# Shaping a minibinder against SecB

Our starting design is a 69-residue minibinder that lies along an exposed strand edge of SecB, a protein-export chaperone from Burkholderiales.

Target: MMLQEHAIQLQGIRVLELGLNVFDVEKAQSPDLNLPFSFGVGVTEFDEENRVIGVGVKGTIGNDGSEDGEDSRSPFVVKAHILGQFVIDTDNFPLKHISEWAQKNAPLILLPFLREHIYGLASRAGIREVVVPLYTLPVYKVDKQPSLTSSKKDE

Starting binder: QKFRWLNIRFTYPPSYKYVDLKIEIEEEDGKRKIRVELTLIDKDGKETEKEVEVEADADKDVNIEIEFN

Here is the predicted structure of the unmutated complex.
Amino acid sequence: MMLQEHAIQLQGIRVLELGLNVFDVEKAQSPDLNLPFSFGVGVTEFDEENRVIGVGVKGTIGNDGSEDGEDSRSPFVVKAHILGQFVIDTDNFPLKHISEWAQKNAPLILLPFLREHIYGLASRAGIREVVVPLYTLPVYKVDKQPSLTSSKKDE
Amino acid sequence: QKFRWLNIRFTYPPSYKYVDLKIEIEEEDGKRKIRVELTLIDKDGKETEKEVEVEADADKDVNIEIEFN
């Protein structure tokens, strides 16, 4: 068996933002909430000298009303934003594909960390029915991974 | 650091038990072609799928909103 180092290595992960706001304590506990979900993937320019690229992933559950008006404000908002820094061996990974890889594949590596932050923040507010969507690459194999939702209804 | 973003926003009712988000991105000639597929599976196993395709200058942020009824 031969072990080979991958051309792309995760150098580190850091938190750029964590947020929790509860605007209505009673409504935040409601099992019937329809909450907006936002997911973002951001990439930096590839730093050719140091062979690093930054990938940000962020998630927001709820709406604080700042963009869509106060009538759309959710009873709570949870948000997390993390940065993964990746070192890329450009001798074994083509420069022209780095940005696409960072936007498409790096989120699969970072999403479990983002989910943990969101679930942890929601838990601190006593909110247990928070769902973060699964993120799947469009490949032949569709994962049958169980939903990571906090809802354990008989479904 | 300056980020170039792809943001996706949607509302998903609590009756759904499975949510899958697929993102495809191609960059060529200073453009990003982005295809987003969102699949929801309700408690009865019924699938609802939405697909959005956007082409934008590669240096621009992209914001996509997906609605379910």

The binder's first strand pairs with the target's F37, F39, V41 and V43 through backbone hydrogen bonds. Its second runs beside the target's loop from P133 to P138, and farther along it reaches a helix at S99 and Q103.

The structures we look at are computed, as is every verdict on whether binding rises, falls or holds. Each candidate is compared with the template, the best design so far, and replacements are always in the binder.

## 1. Position 13

We begin with P to K at position 13, which is predicted to improve binding. Proline only grazes the target's N34, whereas lysine rests on its D32, a contact the binder's P14 gives up. The binder's Y12 gains a backbone hydrogen bond to target L35, so removing proline may let the strands pair further. This becomes the template.

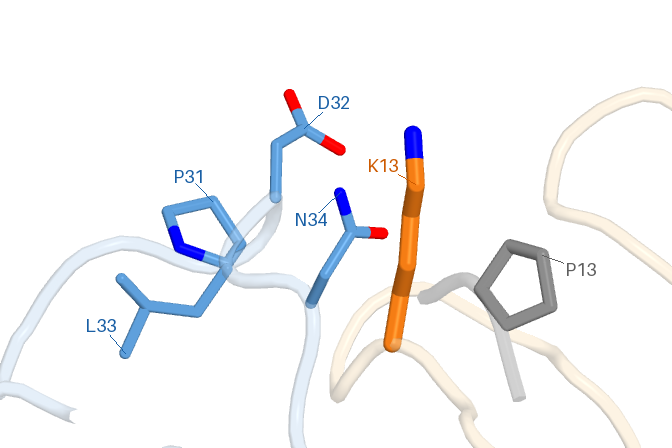
P to K at position 13 near target D32 and N34, with the old side chain gray, the new one orange and target residues blue. Dashes in these pictures mark polar contacts in a single prediction; the text counts only contacts that most of the models share.

## 2. Position 13

K to R at position 13 is predicted to be harmless. A hydrogen bond to the target's N34 takes the place of packing on its D32. Either long, basic side chain seems to suit this polar spot, and lysine stays.

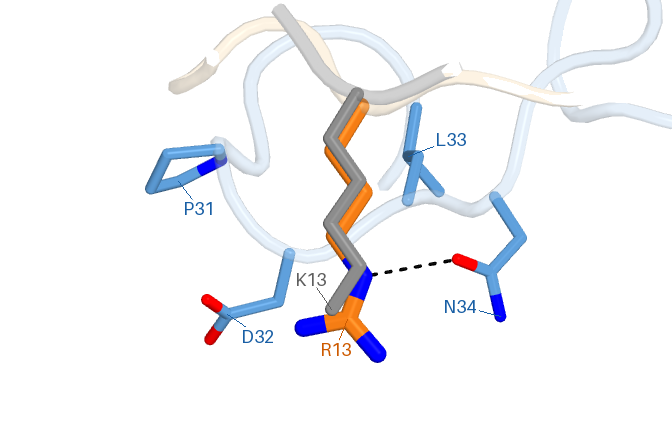
K to R at position 13, beside target D32 and N34.

## 3. Positions 2 and 9

With K to L at position 2 and R to Y at position 9, predicted binding is about the same. Leucine settles against the target's V43 and G56, while tyrosine trades a salt bridge with target E67 for packing on S38. Gains and losses may cancel, and we keep neither.

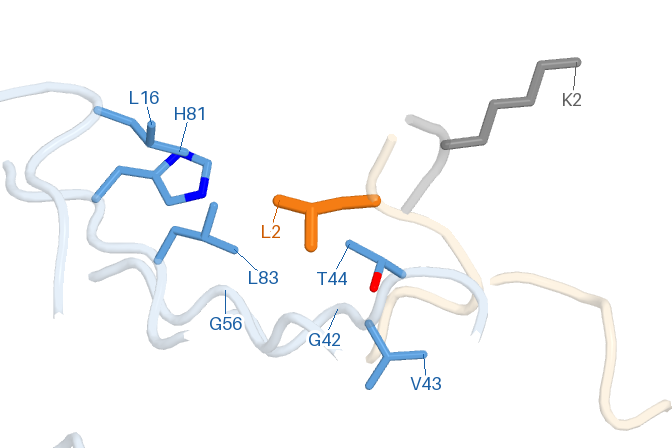
K to L at position 2, with target V43 and G56.

## 4. Positions 1 and 10

Q to R at position 1 with F to Y at position 10 is expected to give a weaker binder. Both retain their contacts, with target T44 and F37 respectively, but the binder shifts and its Y12 leaves F37. The added hydroxyl may suit these greasy surroundings poorly, though we cannot separate the replacements.

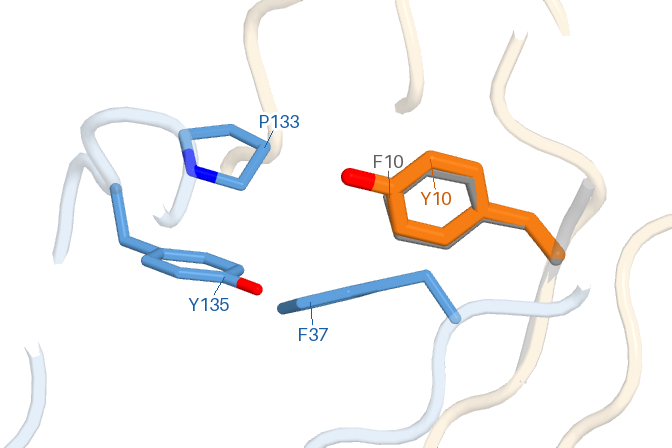
F to Y at position 10, among target F37, P133 and Y135.

## 5. Positions 2 and 19

Next come K to H at position 2 and V to F at position 19, which leave predicted binding essentially unchanged. Histidine, like lysine, hardly reaches the target. Phenylalanine sits on target P133 as valine does, suggesting room for a larger hydrophobe. The template stands.

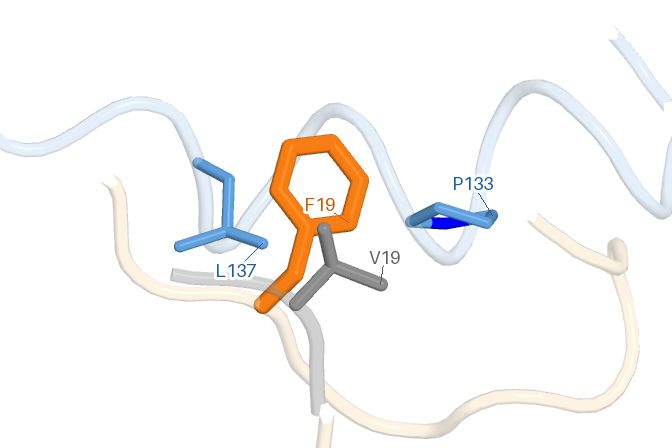
V to F at position 19, near target P133 and L137.

## 6. Position 19

V to S at position 19 is predicted to impair binding. Serine only brushes the target's P133, which both valine and phenylalanine cover. We can infer that this proline ring favors a nonpolar partner, and valine stays.

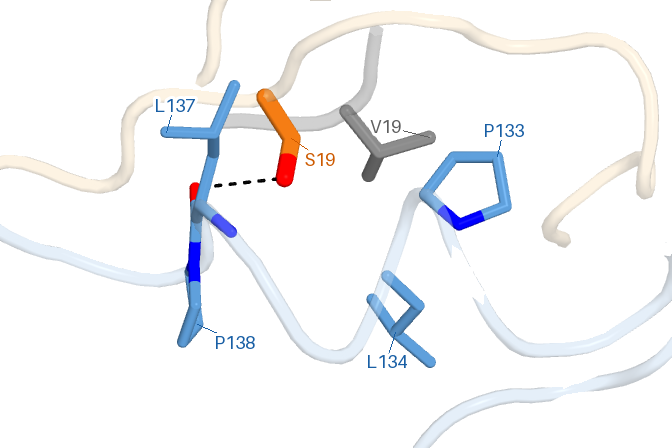
V to S at position 19, near target P133 and L134.

## 7. Positions 18 and 21

Combine Y to F at position 18 with L to P at position 21, and predicted binding is far weaker. Position 18 loses the target's L134, the binder moves, and its I23 comes off target F39. Both leucine and proline touch the target only lightly, but proline cannot donate a backbone hydrogen bond and may distort the strand.

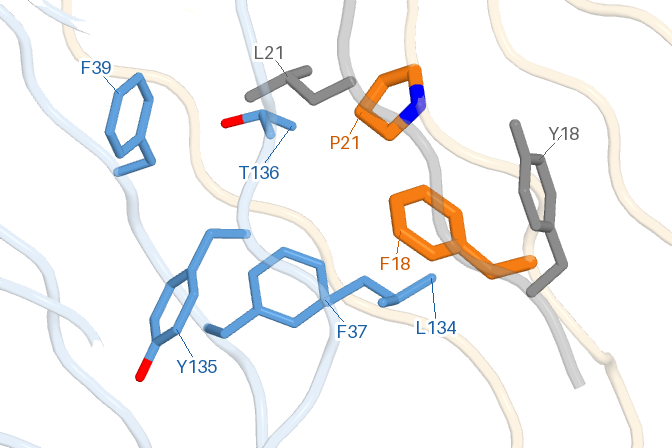
L to P at position 21 and Y to F at position 18, with target F39, L134 and T136.

## 8. Positions 17 and 23

K to A at position 17 with I to L at position 23 makes the design less likely to bind, by the model. Position 17 has no lasting target contact either way. Leucine loses isoleucine's packing on target F39, so side-chain shape at 23 is a plausible cause.

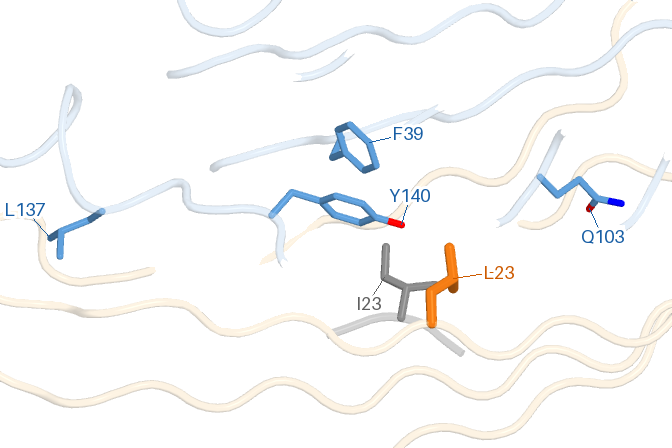
I to L at position 23, with target F39, Q103 and Y140.

## 9. Positions 10 and 37

F to L at position 10, together with E to M at position 37, is predicted to be harmful. The binder's position 37 stays clear of the target. Leucine keeps the backbone bond to target F37 but no longer packs against it, suggesting that the flat aromatic ring fits better.

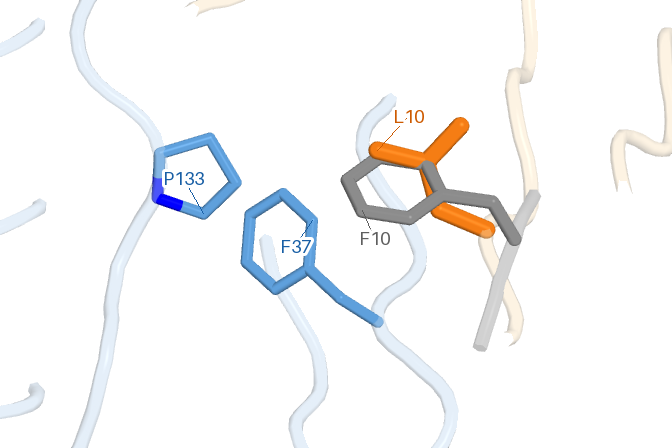
F to L at position 10, beside target F37 and P133.

## 10. Position 12

For Y to S at position 12, predicted binding holds about level. Serine gives up packing on the target's L35, F37 and P133, and the backbone bond to L35. The binder resettles, perhaps compensating as its K13 bonds to target N34 and its Y16 meets target V131. We retain tyrosine.

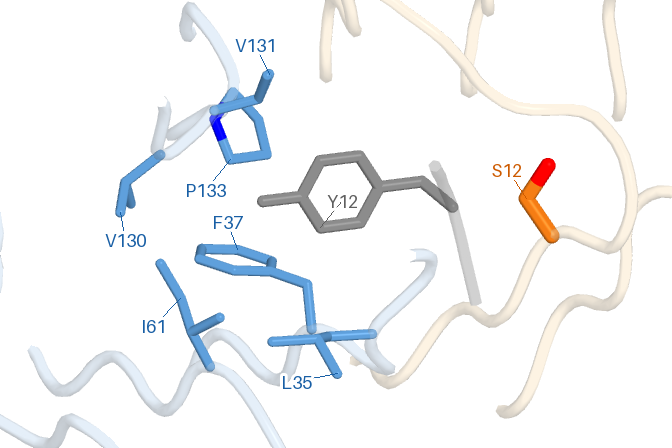
Y to S at position 12, with target L35, F37 and P133.

## 11. Positions 6 and 32

The candidate with L to M at position 6 and R to A at position 32 is expected to be a weaker binder. Methionine preserves the backbone bond to target V41 and adds packing there. Alanine cannot make arginine's hydrogen bond to target Q103, which may be the cost, although neither replacement is tried alone.

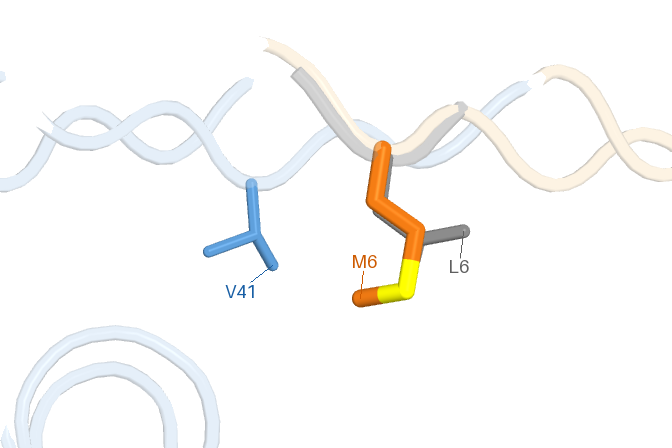
L to M at position 6, beside target V41.

## 12. Positions 6 and 13

L to N at position 6 with K to L at position 13 is predicted to impair binding severely. Asparagine bonds to target Q103 but puts a polar group beside nonpolar V41. In a shifted pose, the new leucine takes over contacts with target L35 and F37 from the binder's Y12. Either replacement could be disturbing the strand's alignment.

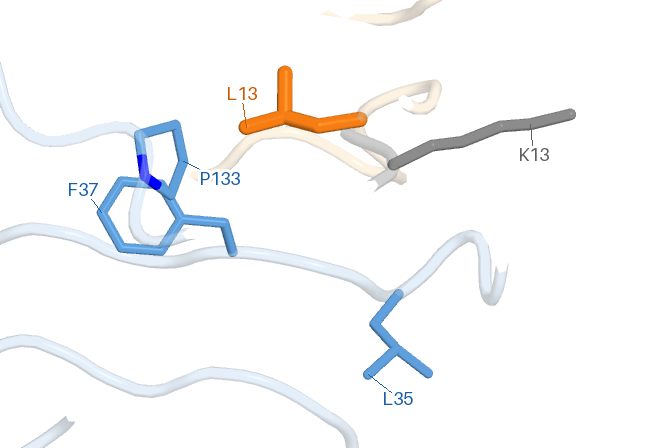
K to L at position 13, with the old binder overlaid on the new pose, near target L35, F37 and P133.

## 13. Positions 4 and 21

With R to I at position 4 and L to E at position 21, the design is much less likely to bind, by the model. Isoleucine loses arginine's hydrogen bond to target S99 and its packing on V43, and the binder shifts. Glutamate brings a charge where leucine skims target F39, so both may contribute.

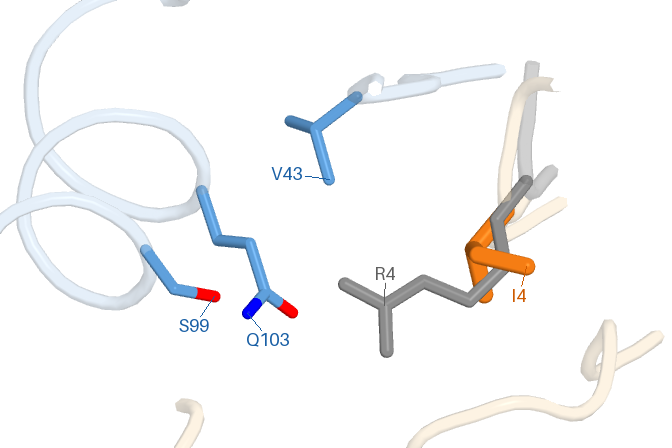
R to I at position 4, with target V43, S99 and Q103.

## 14. Position 23

I to V at position 23 is predicted to be harmless. Valine leaves the target's F39 but packs on its Y135 and makes a backbone bond with T136. Unlike leucine, valine shares isoleucine's branching next to the backbone, which may suit this strand. Isoleucine stays.

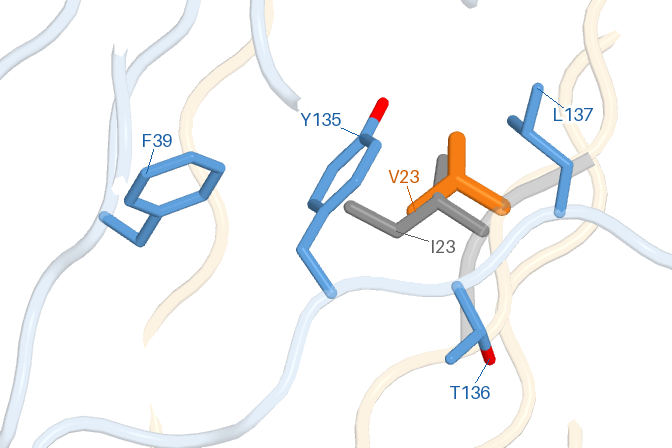
I to V at position 23, with target F39, Y135 and T136.

## 15. Position 10

After F to K at position 10, predicted binding is much weaker. Lysine still bonds to and packs on target F37, while the binder's Y12 loses that ring. The contacts hardly account for so large a drop; the likely penalty is a charge in a hydrophobic patch.

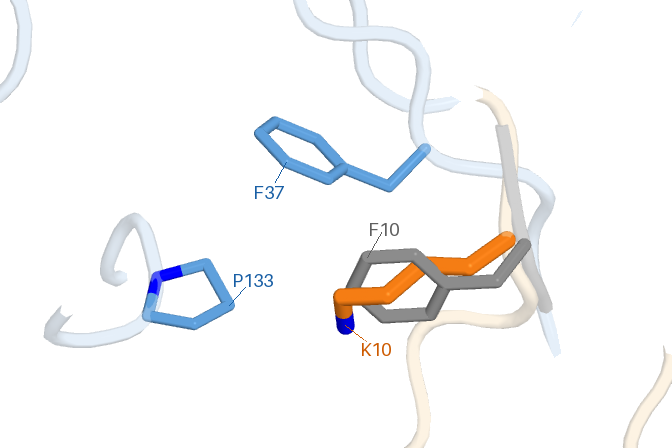
F to K at position 10, beside target F37 and P133.

## 16. Positions 14 and 25

P to H at position 14 with I to N at position 25 is predicted to be harmful. Histidine keeps proline's contacts with target P31 and L35 but loses L33. Asparagine hydrogen-bonds to target Q103 where isoleucine packs, and the binder's R32 loses its own bond there. The lost packing may outweigh the new polar contact.

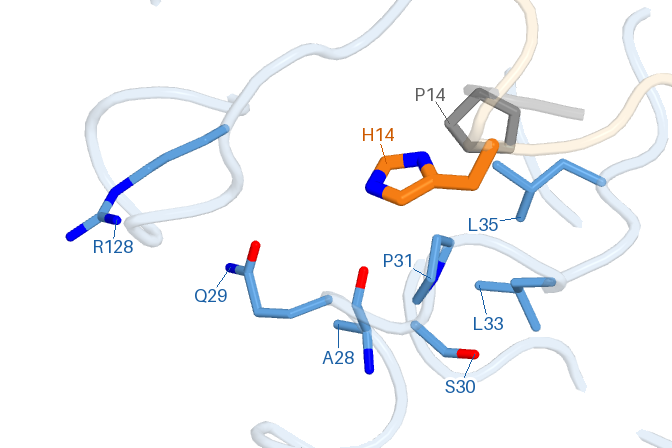
P to H at position 14, with target P31, L33 and L35.

## 17. Positions 8 and 17

A far weaker binder is expected from I to N at position 8 with K to Y at position 17. Position 17 remains out of contact, and asparagine keeps the backbone bond to target F39, yet the pose changes. The contacts explain little, though asparagine is a poorer strand former than isoleucine.

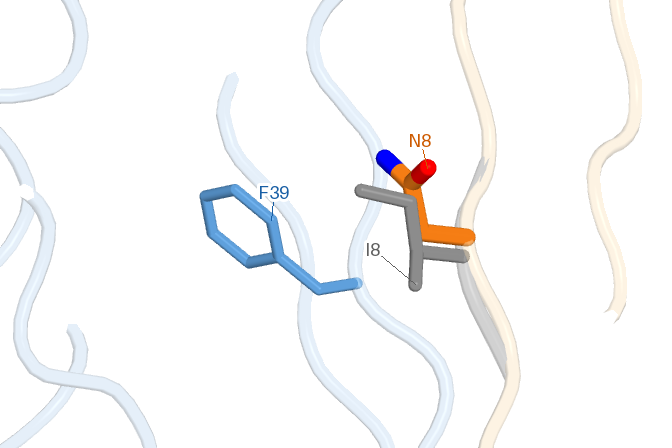
I to N at position 8, beside target F39.

## 18. Positions 3 and 14

F to W at position 3 with P to S at position 14 is predicted to improve binding. Tryptophan keeps phenylalanine's contacts and spreads onto the target's G54 and G56, whose lack of side chains leaves room for a broad ring. Serine exchanges some of proline's packing for hydrogen bonds to the backbone of target P31, D32 and L33. Either could supply the gain, and both enter the template.

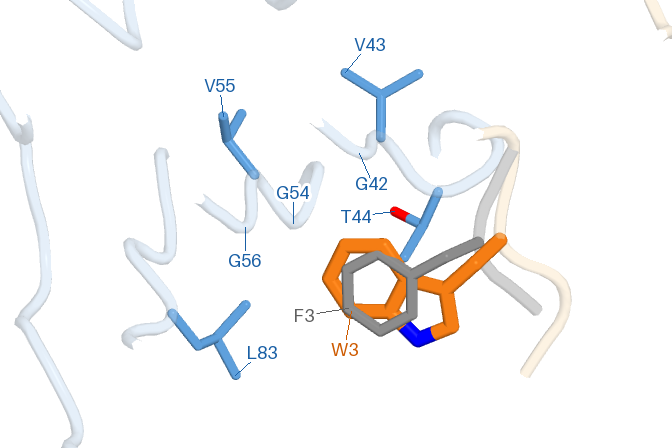
F to W at position 3, over target G42, G54, V55, G56 and L83.

## What SecB asks of a binder

The best design carries three replacements: F to W at position 3, P to K at position 13 and P to S at position 14. Its modelled interface is confident, and its predicted binding is far stronger than at the start.

Final binder: QKWRWLNIRFTYKSSYKYVDLKIEIEEEDGKRKIRVELTLIDKDGKETEKEVEVEADADKDVNIEIEFN

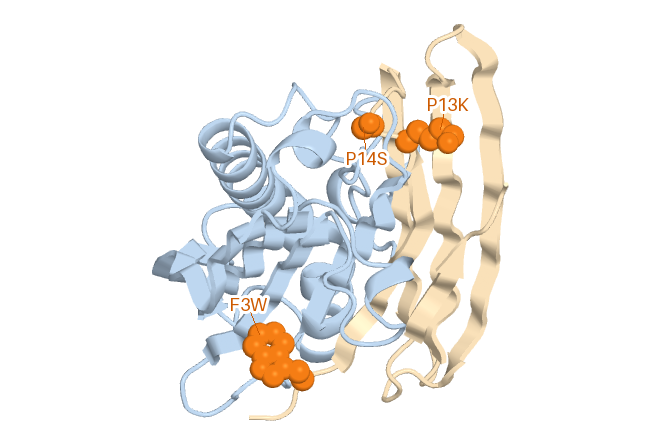
The final complex, with the target pale blue, the binder pale orange and side chains that differ from the start as orange spheres.

The predictions favor a binder strand paired along the target from L35 to V43. Broad aromatics at binder positions 3 and 5 cover the target's glycine-rich sheet, and phenylalanine at 10 fits against its F37 and P133. Position 19 favors a hydrophobe, and 23 takes isoleucine or valine. Where the strand ends, the models prefer lysine or arginine at 13 and, alongside the binder's W3, serine at 14.

The clearest things to avoid are lysine at 10 and serine at 19. Paired replacements suggest, less firmly, keeping the binder's L6, I8, L21 and I25 nonpolar, keeping proline out of the pairing strands, and preserving its R4 and R32 for hydrogen bonds to the target's helix.